Q: What surface does this antibody Fv cover on the acyl-coenzyme A thioesterase THEM4?
Target: MCFCCGPRNPVGLKLTFETLPDGRMRTYWTPRPEHQGFKEIVHGGLVATLMDEVMIRLLHALGIRAVTAELSTRFLRPLRTGKRYRFESRLLEDKGRVVTAEAEGFDEESGERVARGSAKCVRVRGPSAS
Starting design: VH: DVKLVESGGGLVKLGGSLKLSCAASGFTLNKYYMSWVRQTPEKRLELVAVIYDRDDRTYYPDTVKGRFTISRDNAQNTLYLQMSSLKSEDTALYYCARIDTRLGGAFDYWGQGTTLTVSS VL: DVVMTQTPLSLPVSLGDQASISCRSSQSFLASYGGGFLHWYLQKPGQSPKLLIYKASNRFSGVPDRFSGSGSGTDFTLKISRVEAEDLGVYFCSQSLFKSPTFGGGTKLEIK

Predicted complex (target, then binder):
């Protein structure tokens, strides 16, 4: 029932993720009308959610169990409902307890960058799967 | 159907230059990571260049960095490898290969290859 | 660079035999993904390599179910349950997680 990727969450984004050969993570998102903050403009908090998720998913795929301590998002262009967007992340630095990542969002059709951001994440010691 | 056809291989002297081409059909070239992979006479496979999907960022291993340039022409749906300062260890069969990120970055389609021979 | 080590280098078989080929990664980074970046290719005589197994255990389109892949962490295995003449050739493993995908040295499957 995860909001971002849970296939059974009826209000979820149902994101799927691709790892890239250069050690990056990618997801695609086509915002629906219920994701707007202004008429036809995607809510900025949901854009930040996409940025955070694509960075955290990258860390997990690399075996880094961490939580976001700081998230920075710069909105370069408004996102529109009904348009397809591509979000990509990469690892910046792994200092052990603190891990940093970057992300960018793009309009898939035009190729224009619509958002960029970074996160400071803190490694956590979670229970094992057992 | 996905098809990749390499051309432009041949015999070149040490220090020479050669440009390889790869004609792609059945898909839009800039929607995929594309690569050149070579097979040495000892039959070992080595990546020599990657060009990113959507944009023109590239990657080269140190063995060819500064000597090889991957590029593409989206209007002709064609991938290129410009090689210069060729060495005897560059002798190989050169493949154009597509990288599919949905398959974990596997090389899902390969051309038939074109042979480069570097002679003294 | 991540080194991929295949064993054996040559595997003579009779038709109908089971065959097993090993691939070992020099880095354990693949343990977090359960092999999600390890792939297998078959190069038949006179042909280019063709994708066989992706993400350690998934058969590519058109690959017979007698091929199976398994493993995680640093150790991966390709199995052929009943070798047929069309299976002969050189098998390569590769990893794709880091910027420079690397290949194993190959295993030649050949008739005794």
């Amino acid at each position: 029932m995860c909001f971002c990727c849970g296939p059974r969450n009826p209000v979820g984004l149902k994101l799927t993720f691709e790892t890239l050969p250069d050690g990056r993570m990618r997801t695609y998102w086509t915002p629906r009308p219920e994701h707007q903050g202004f008429k036809e403009i995607v809510h900025g908090g949901l854009v930040a959610t996409l940025m955070d998720e694509v960075m955290i998913r990258l860390l997990h795929a690399l075996g880094i169990r961490a939580v976001t301590a700081e998230l920075s998002t710069r909105f370069l262009r408004p996102l529109r409902t009904g348009k397809r967007y591509r979000f990509e992340s990469r690892l910046l630095e792994d200092k052990g307890r603190v891990v940093t990542a970057e992300a960018e969002g793009f309009d898939e059709e035009s190729g224009e960058r619509v958002a960029r951001g970074s996160a400071k994440c803190v490694r956590v010691r979670g229970p094992s799967a057992s | 159907d996905v098809k990749l056809v390499e051309s432009g291989g041949g015999l070149v002297k040490l220090g020479g230059s050669l440009k390889l081409s790869c004609a792609a059909s059945g898909f839009t070239l800039n929607k995929y990571y594309m690569s050149w992979v070579r097979q040495t006479p000892e039959k070992r496979l080595e990546l020599v260049a990657v060009i990113y999907d959507r944009d023109d960022r590239t990657y080269y291993p140190d063995t060819v960095k500064g000597r090889f340039t991957i590029s593409r022409d989206n209007a002709q749906n064609t991938l290129y490898l410009q090689m210069s300062s060729l060495k005897s260890e560059d002798t190989a069969l050169y493949y154009c290969a597509r990288i599919d990120t949905r398959l974990g970055g596997a090389f899902d389609y390969w051309g038939q290859g074109t042979t480069l021979t570097v002679s003294s | 660079d991540v080194v991929m080590t295949q064993t054996p280098l040559s595997l003579p078989v009779s038709l109908g035999d089971q065959a097993s080929i090993s691939c070992r990664s020099s880095q354990s980074f693949l343990a977090s993904y359960g092999g999600g970046f390890l792939h297998w290719y078959l190069q038949k005589p006179g042909q280019s390599p063709k994708l066989l197994i992706y993400k350690a255990s998934n058969r590519f389109s058109g690959v017979p179910d007698r091929f199976s892949g398994s493993g995680s962490g640093t150790d991966f295995t390709l199995k052929i349950s009943r070798v047929e003449a069309e299976d002969l050739g050189v098998y390569f493993c590769s990893q794709s997680l880091f910027k420079s995908p690397t290949f194993g040295g190959g295993t030649k499957l050949e008739i005794k």

A: A strand and its turn, Glu18 to Arg24, neighbouring strands, and a helix around Ala61. Binder residues carry chain labels and are numbered sequentially; unlabelled residues are the target's. All structures and outcomes here are computed, so real binding may differ.

Q: Which direction does predicted binding move with heavy-chain Y33F and light-chain L97F?

A: Upward, and both carry forward. Heavy-chain Phe33 gives up hydrogen bonds to Asp22 and Arg24 but still rests on Leu20 and Pro21. In CDR-L3, light-chain Phe97 settles against Thr19, Ala61 and Leu62, where leucine only grazed the surface. The larger ring may fill that space better, though neither mutation is isolated.

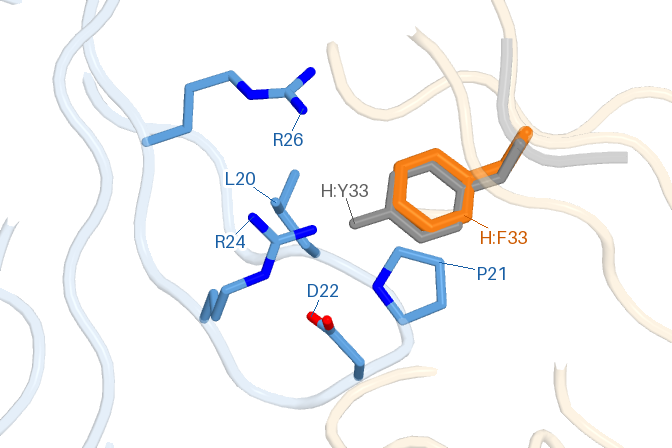
Heavy-chain Y33F near Leu20, Pro21 and Asp22, with the old side chain gray, the new orange and target residues blue. The close-ups each come from a single predicted structure, whose polar contacts are dashed; the text goes by what most predictions agree on, which may be fewer bonds.

Q: Is heavy-chain R57S with light-chain L30S and F97L a predicted gain-of-binding variant?

A: No, it loses binding. Removing heavy-chain Arg57 ends a like-charge encounter with Arg24, but light-chain position 30 leaves His60, Ala61 and Gly63, and light-chain Leu97 merely brushes Thr19. Lost packing probably outweighs any electrostatic relief.

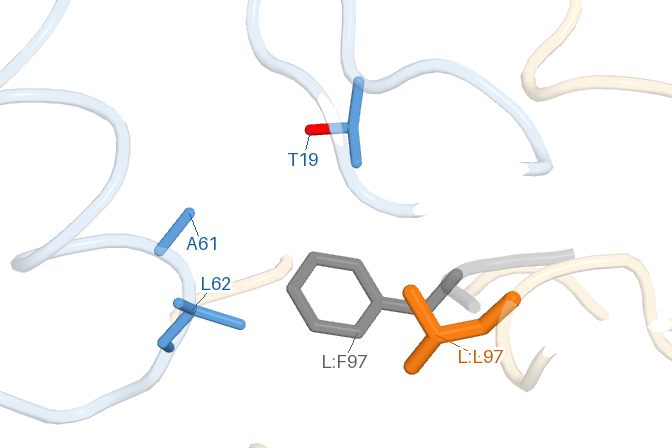
Light-chain F97L beside Thr19, Ala61 and Leu62.

Q: Say we engineer light-chain L30H and S100D. Predicted gain, loss, or no real change?

A: A large loss. Light-chain Leu30 lay against the helix end and light-chain Ser100 skimmed Pro21. Aspartate may suit that nonpolar ring poorly, but the variant has no reliable pose to check.

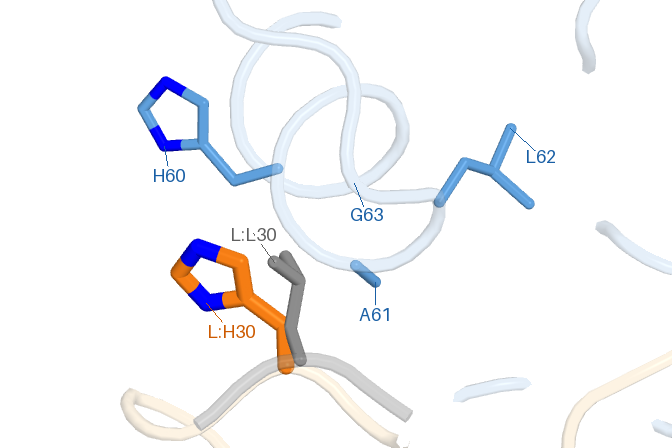
Light-chain L30H near His60, Ala61 and Gly63.

Q: Where does predicted binding go with heavy-chain Y52N and D53N?

A: Sharply downward, with no dependable pose. In CDR-H2, heavy-chain Tyr52 hydrogen-bonded to Asp22, and heavy-chain Asp53 formed a salt bridge with Arg26. Asparagine offers neither the former's reach nor the latter's charge.

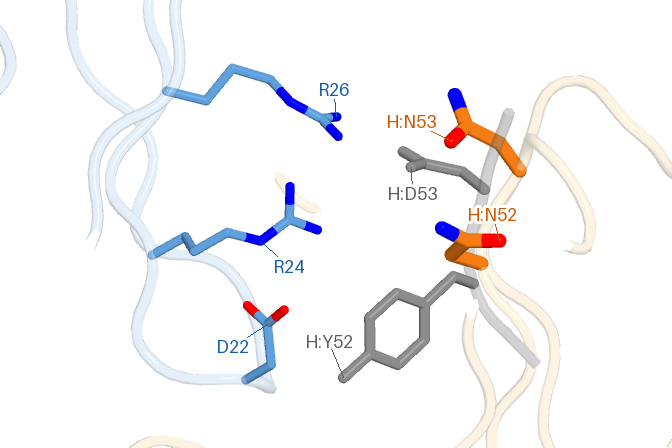
Heavy-chain Y52N and D53N laid onto the earlier pose, near Asp22 and Arg26.

Q: Should heavy-chain F33S with Y52F be expected to gain binding?

A: No, it loses heavily, and its placement is uncertain. Serine removes the ring covering Leu20 and Pro21, while phenylalanine lacks the hydroxyl for bonding to Asp22. Either could be responsible.

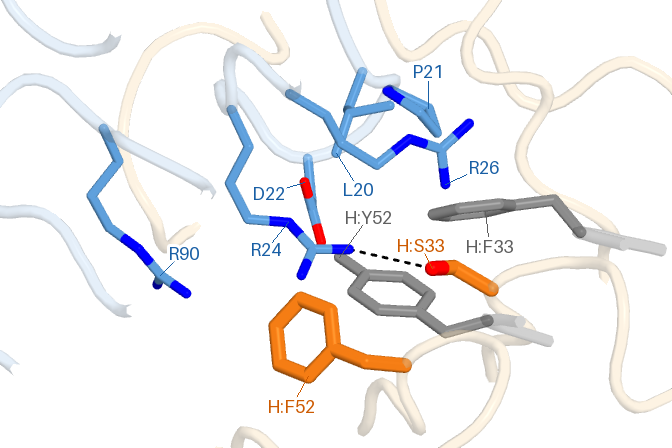
Heavy-chain F33S and Y52F near Leu20, Pro21 and Asp22.

Q: Suppose we introduce heavy-chain R102K with light-chain L30D and F37S. Predicted gain, loss, or neither?

A: Gain, and all three join the best design so far. Light-chain Ser37 replaces packing on Thr19 with a hydrogen bond. Light-chain Asp30 loosens contact with the helix, and heavy-chain position 102 still just grazes Glu18. Meanwhile, light-chain Phe97 adds contact with Leu58 and Gly23, including a backbone hydrogen bond to the glycine. Smaller neighbours may let it seat more deeply.

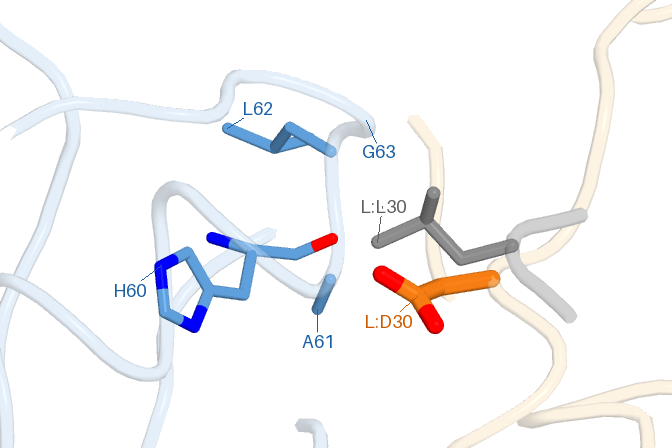
Light-chain L30D near His60, Ala61 and Gly63.

Q: Which way does predicted binding move with light-chain D30S and F97L?

A: Downward. Light-chain position 30 remains peripheral. Light-chain Leu97 keeps Thr19, Ala61 and Leu62 but loses Leu58 and Gly23, while heavy-chain Arg54 lets go of Tyr28 and Arg86. New heavy-chain bonds to Arg24 and Glu88 apparently cannot compensate.

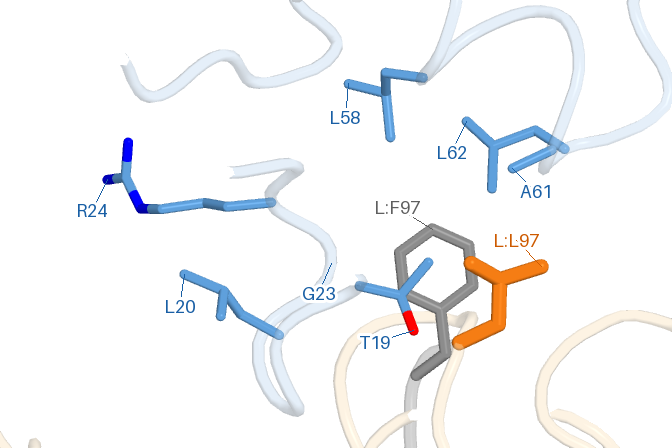
Light-chain F97L among Thr19, Gly23, Leu58 and Leu62.

Q: Does heavy-chain K102Y with light-chain F97N and K99R count as a predicted gain?

A: No, it loses a great deal. Heavy-chain Tyr102 stays marginal at Glu18, and light-chain Arg99 gains a backbone hydrogen bond with Pro21. Light-chain Asn97, however, holds no lasting contact, probably being too small and polar for the ring's site.

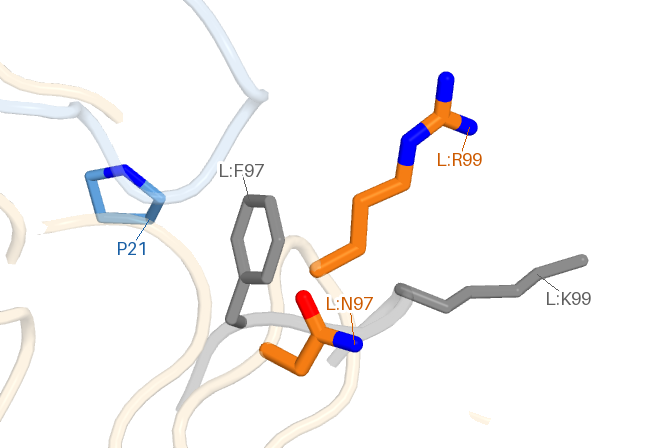
Light-chain F97N and K99R with Pro21, the old binder laid onto the new pose.

Q: Say we make heavy-chain I99E and T101H plus light-chain F97V. What is the forecast?

A: A large loss, with no trustworthy pose. In CDR-H3, heavy-chain Ile99 covered Pro21 and heavy-chain Thr101 hydrogen-bonded to Glu18. Adding charge and bulk there while shrinking the light-chain ring could disrupt all three sites.

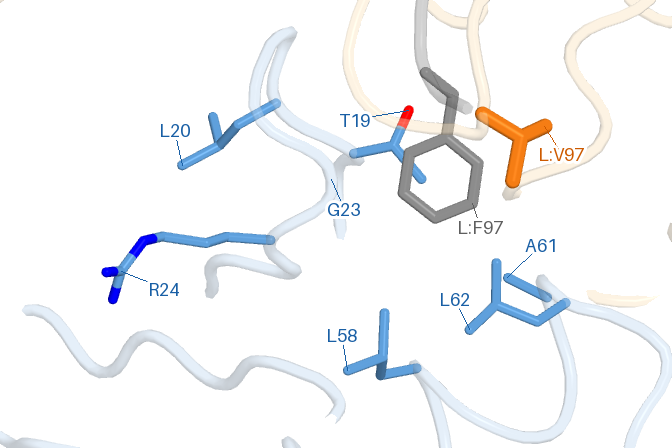
Light-chain F97V near Thr19, Leu58 and Leu62.

Q: Which direction does modelled binding take with heavy-chain K102G and light-chain F97L?

A: Downward. Heavy-chain position 102 hardly meets Glu18 either way. Light-chain Leu97 retains only Thr19, and light-chain Pro101 leaves Pro21. That lost packing is the likelier cause, although light-chain Tyr33 gains contact with Arg57.

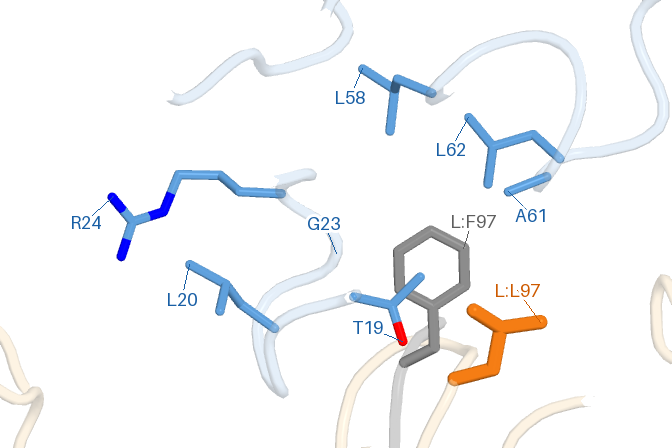
Light-chain F97L near Thr19, Ala61 and Leu62.

Q: Is light-chain D30Y with F98L predicted to gain binding?

A: No, it is about neutral and is not kept. Light-chain Tyr30 reaches Leu62 and Gly63, which aspartate did not, while light-chain Leu98 gives up most of phenylalanine's contact with Leu62. The two may cancel.

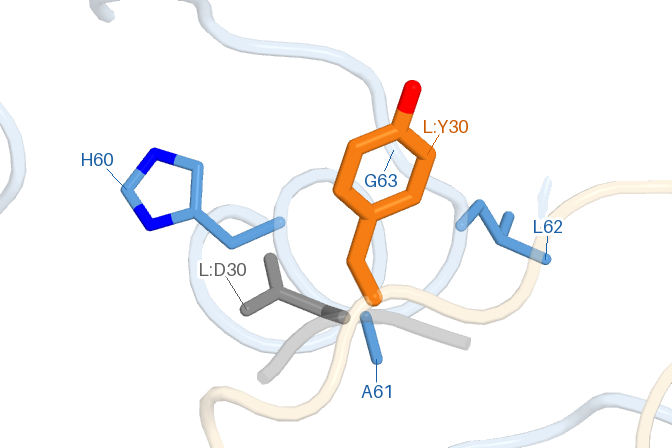
Light-chain D30Y near Leu62 and Gly63.

Q: Say we engineer light-chain D30S, Y33K and F97L. Predicted gain, loss, or no real change?

A: Loss. Light-chain Lys33 lies against His60 and Ala61 but brings positive charge near Arg57. Light-chain Ser30 and Leu97 make no stable contact, the binder shifts, and heavy-chain Tyr52 loses its bond to Asp22. Repulsion and lost packing may both contribute.

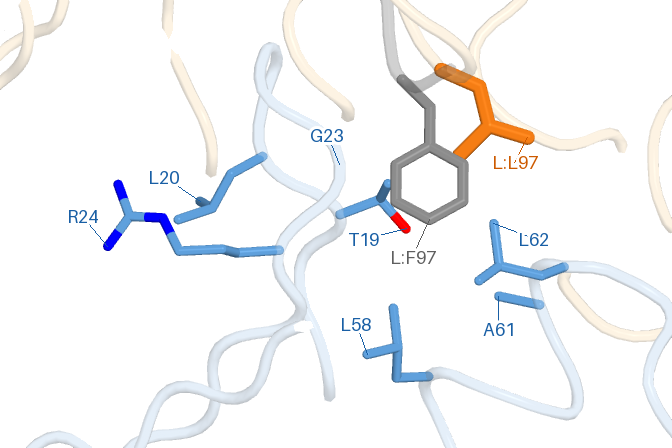
Light-chain F97L with Thr19, Leu58 and Leu62.

Q: Where does computed binding head with light-chain F97G and P101T?

A: Steeply downward. Glycine has no side chain to span the gap from Thr19 to the helix, and threonine only brushes Pro21, where proline sat snugly. CDR-L3 thus loses two nonpolar contact points, which new heavy-chain bonds to Arg24 and Glu88 apparently cannot replace.

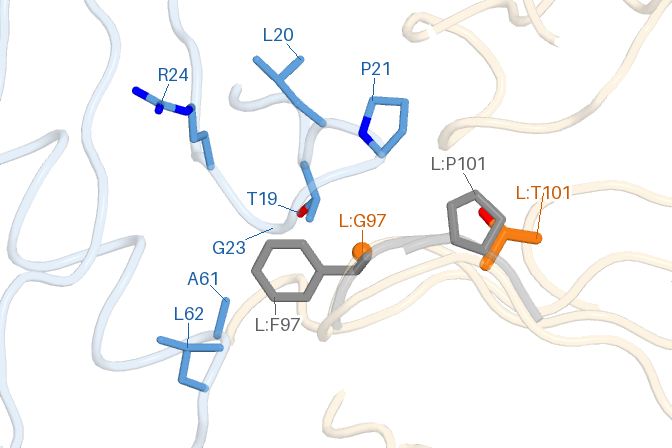
Light-chain F97G and P101T near Thr19, Pro21 and Leu62.

Q: Should heavy-chain K102R with G105S be considered a predicted gain?

A: Yes, and both carry forward. Where glycine scarcely reached Thr19, heavy-chain Ser105 hydrogen-bonds to its backbone and touches Pro21. Light-chain Tyr33 also meets Arg57. The restored heavy-chain Arg102 only skims Glu18, so serine seems the likelier contributor.

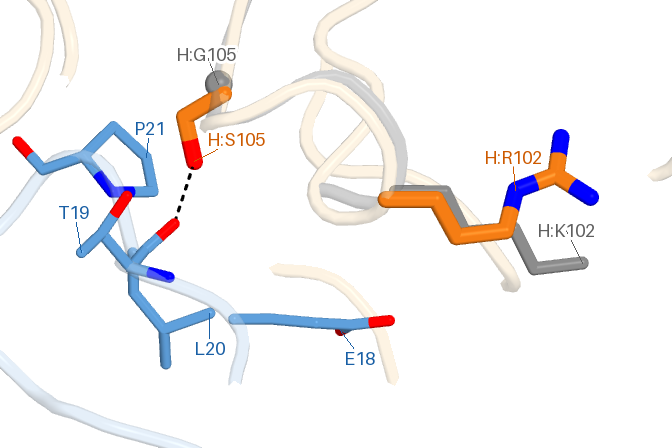
Heavy-chain G105S and K102R near Glu18, Thr19 and Pro21.

Q: Suppose we introduce heavy-chain R54G and S105V. Predicted gain, loss, or neither?

A: A large loss. Heavy-chain Arg54, though near the positive Arg26 and Arg86, bonded to Tyr28 and paired with Glu108; glycine does neither. Valine contacts Leu20 and Pro21 but lacks serine's hydroxyl for Thr19. The binder shifts, and light-chain Ser37 and Phe97 also lose Thr19.

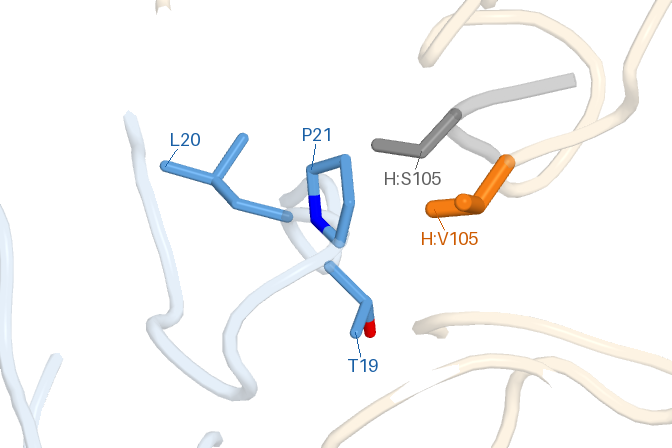
Heavy-chain S105V near Thr19, Leu20 and Pro21.

Q: Which design is best overall?

A: The one carrying heavy-chain Y33F and G105S with light-chain L30D, F37S and L97F. It is predicted to bind far better than the start, with a confidently modelled interface.
Final design: VH: DVKLVESGGGLVKLGGSLKLSCAASGFTLNKYFMSWVRQTPEKRLELVAVIYDRDDRTYYPDTVKGRFTISRDNAQNTLYLQMSSLKSEDTALYYCARIDTRLGSAFDYWGQGTTLTVSS VL: DVVMTQTPLSLPVSLGDQASISCRSSQSFDASYGGGSLHWYLQKPGQSPKLLIYKASNRFSGVPDRFSGSGSGTDFTLKISRVEAEDLGVYFCSQSFFKSPTFGGGTKLEIK

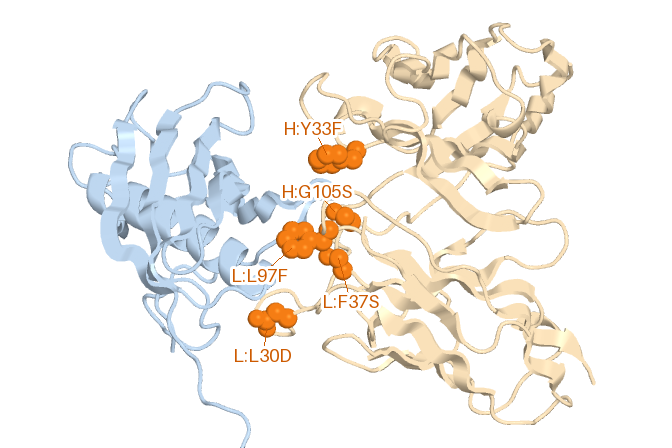
The final complex, target pale blue and binder pale orange, with side chains differing from the start as orange spheres.

Q: What does this target want from a binder?

A: The predictions favor an aromatic ring at light-chain 97, bridging Thr19 and the helix at Leu58 and Leu62. Every variant replacing it fares worse, though always alongside other mutations. They also favor nonpolar cover for Pro21 from heavy-chain Phe33 and Ile99 and light-chain Pro101, and small hydroxyl side chains facing Thr19 at heavy-chain 105 and light-chain 37.

On the polar side, they favor keeping heavy-chain Tyr52 for Asp22, Asp53 for Arg26, Arg54 for Glu108 and Thr101 for Glu18. Light-chain 30 and heavy-chain 102 look more tolerant. They caution against shrinking the central rings, stripping CDR-H2 of its bonding groups and, more tentatively, putting acidic side chains against Pro21 or positive charge beside Arg57.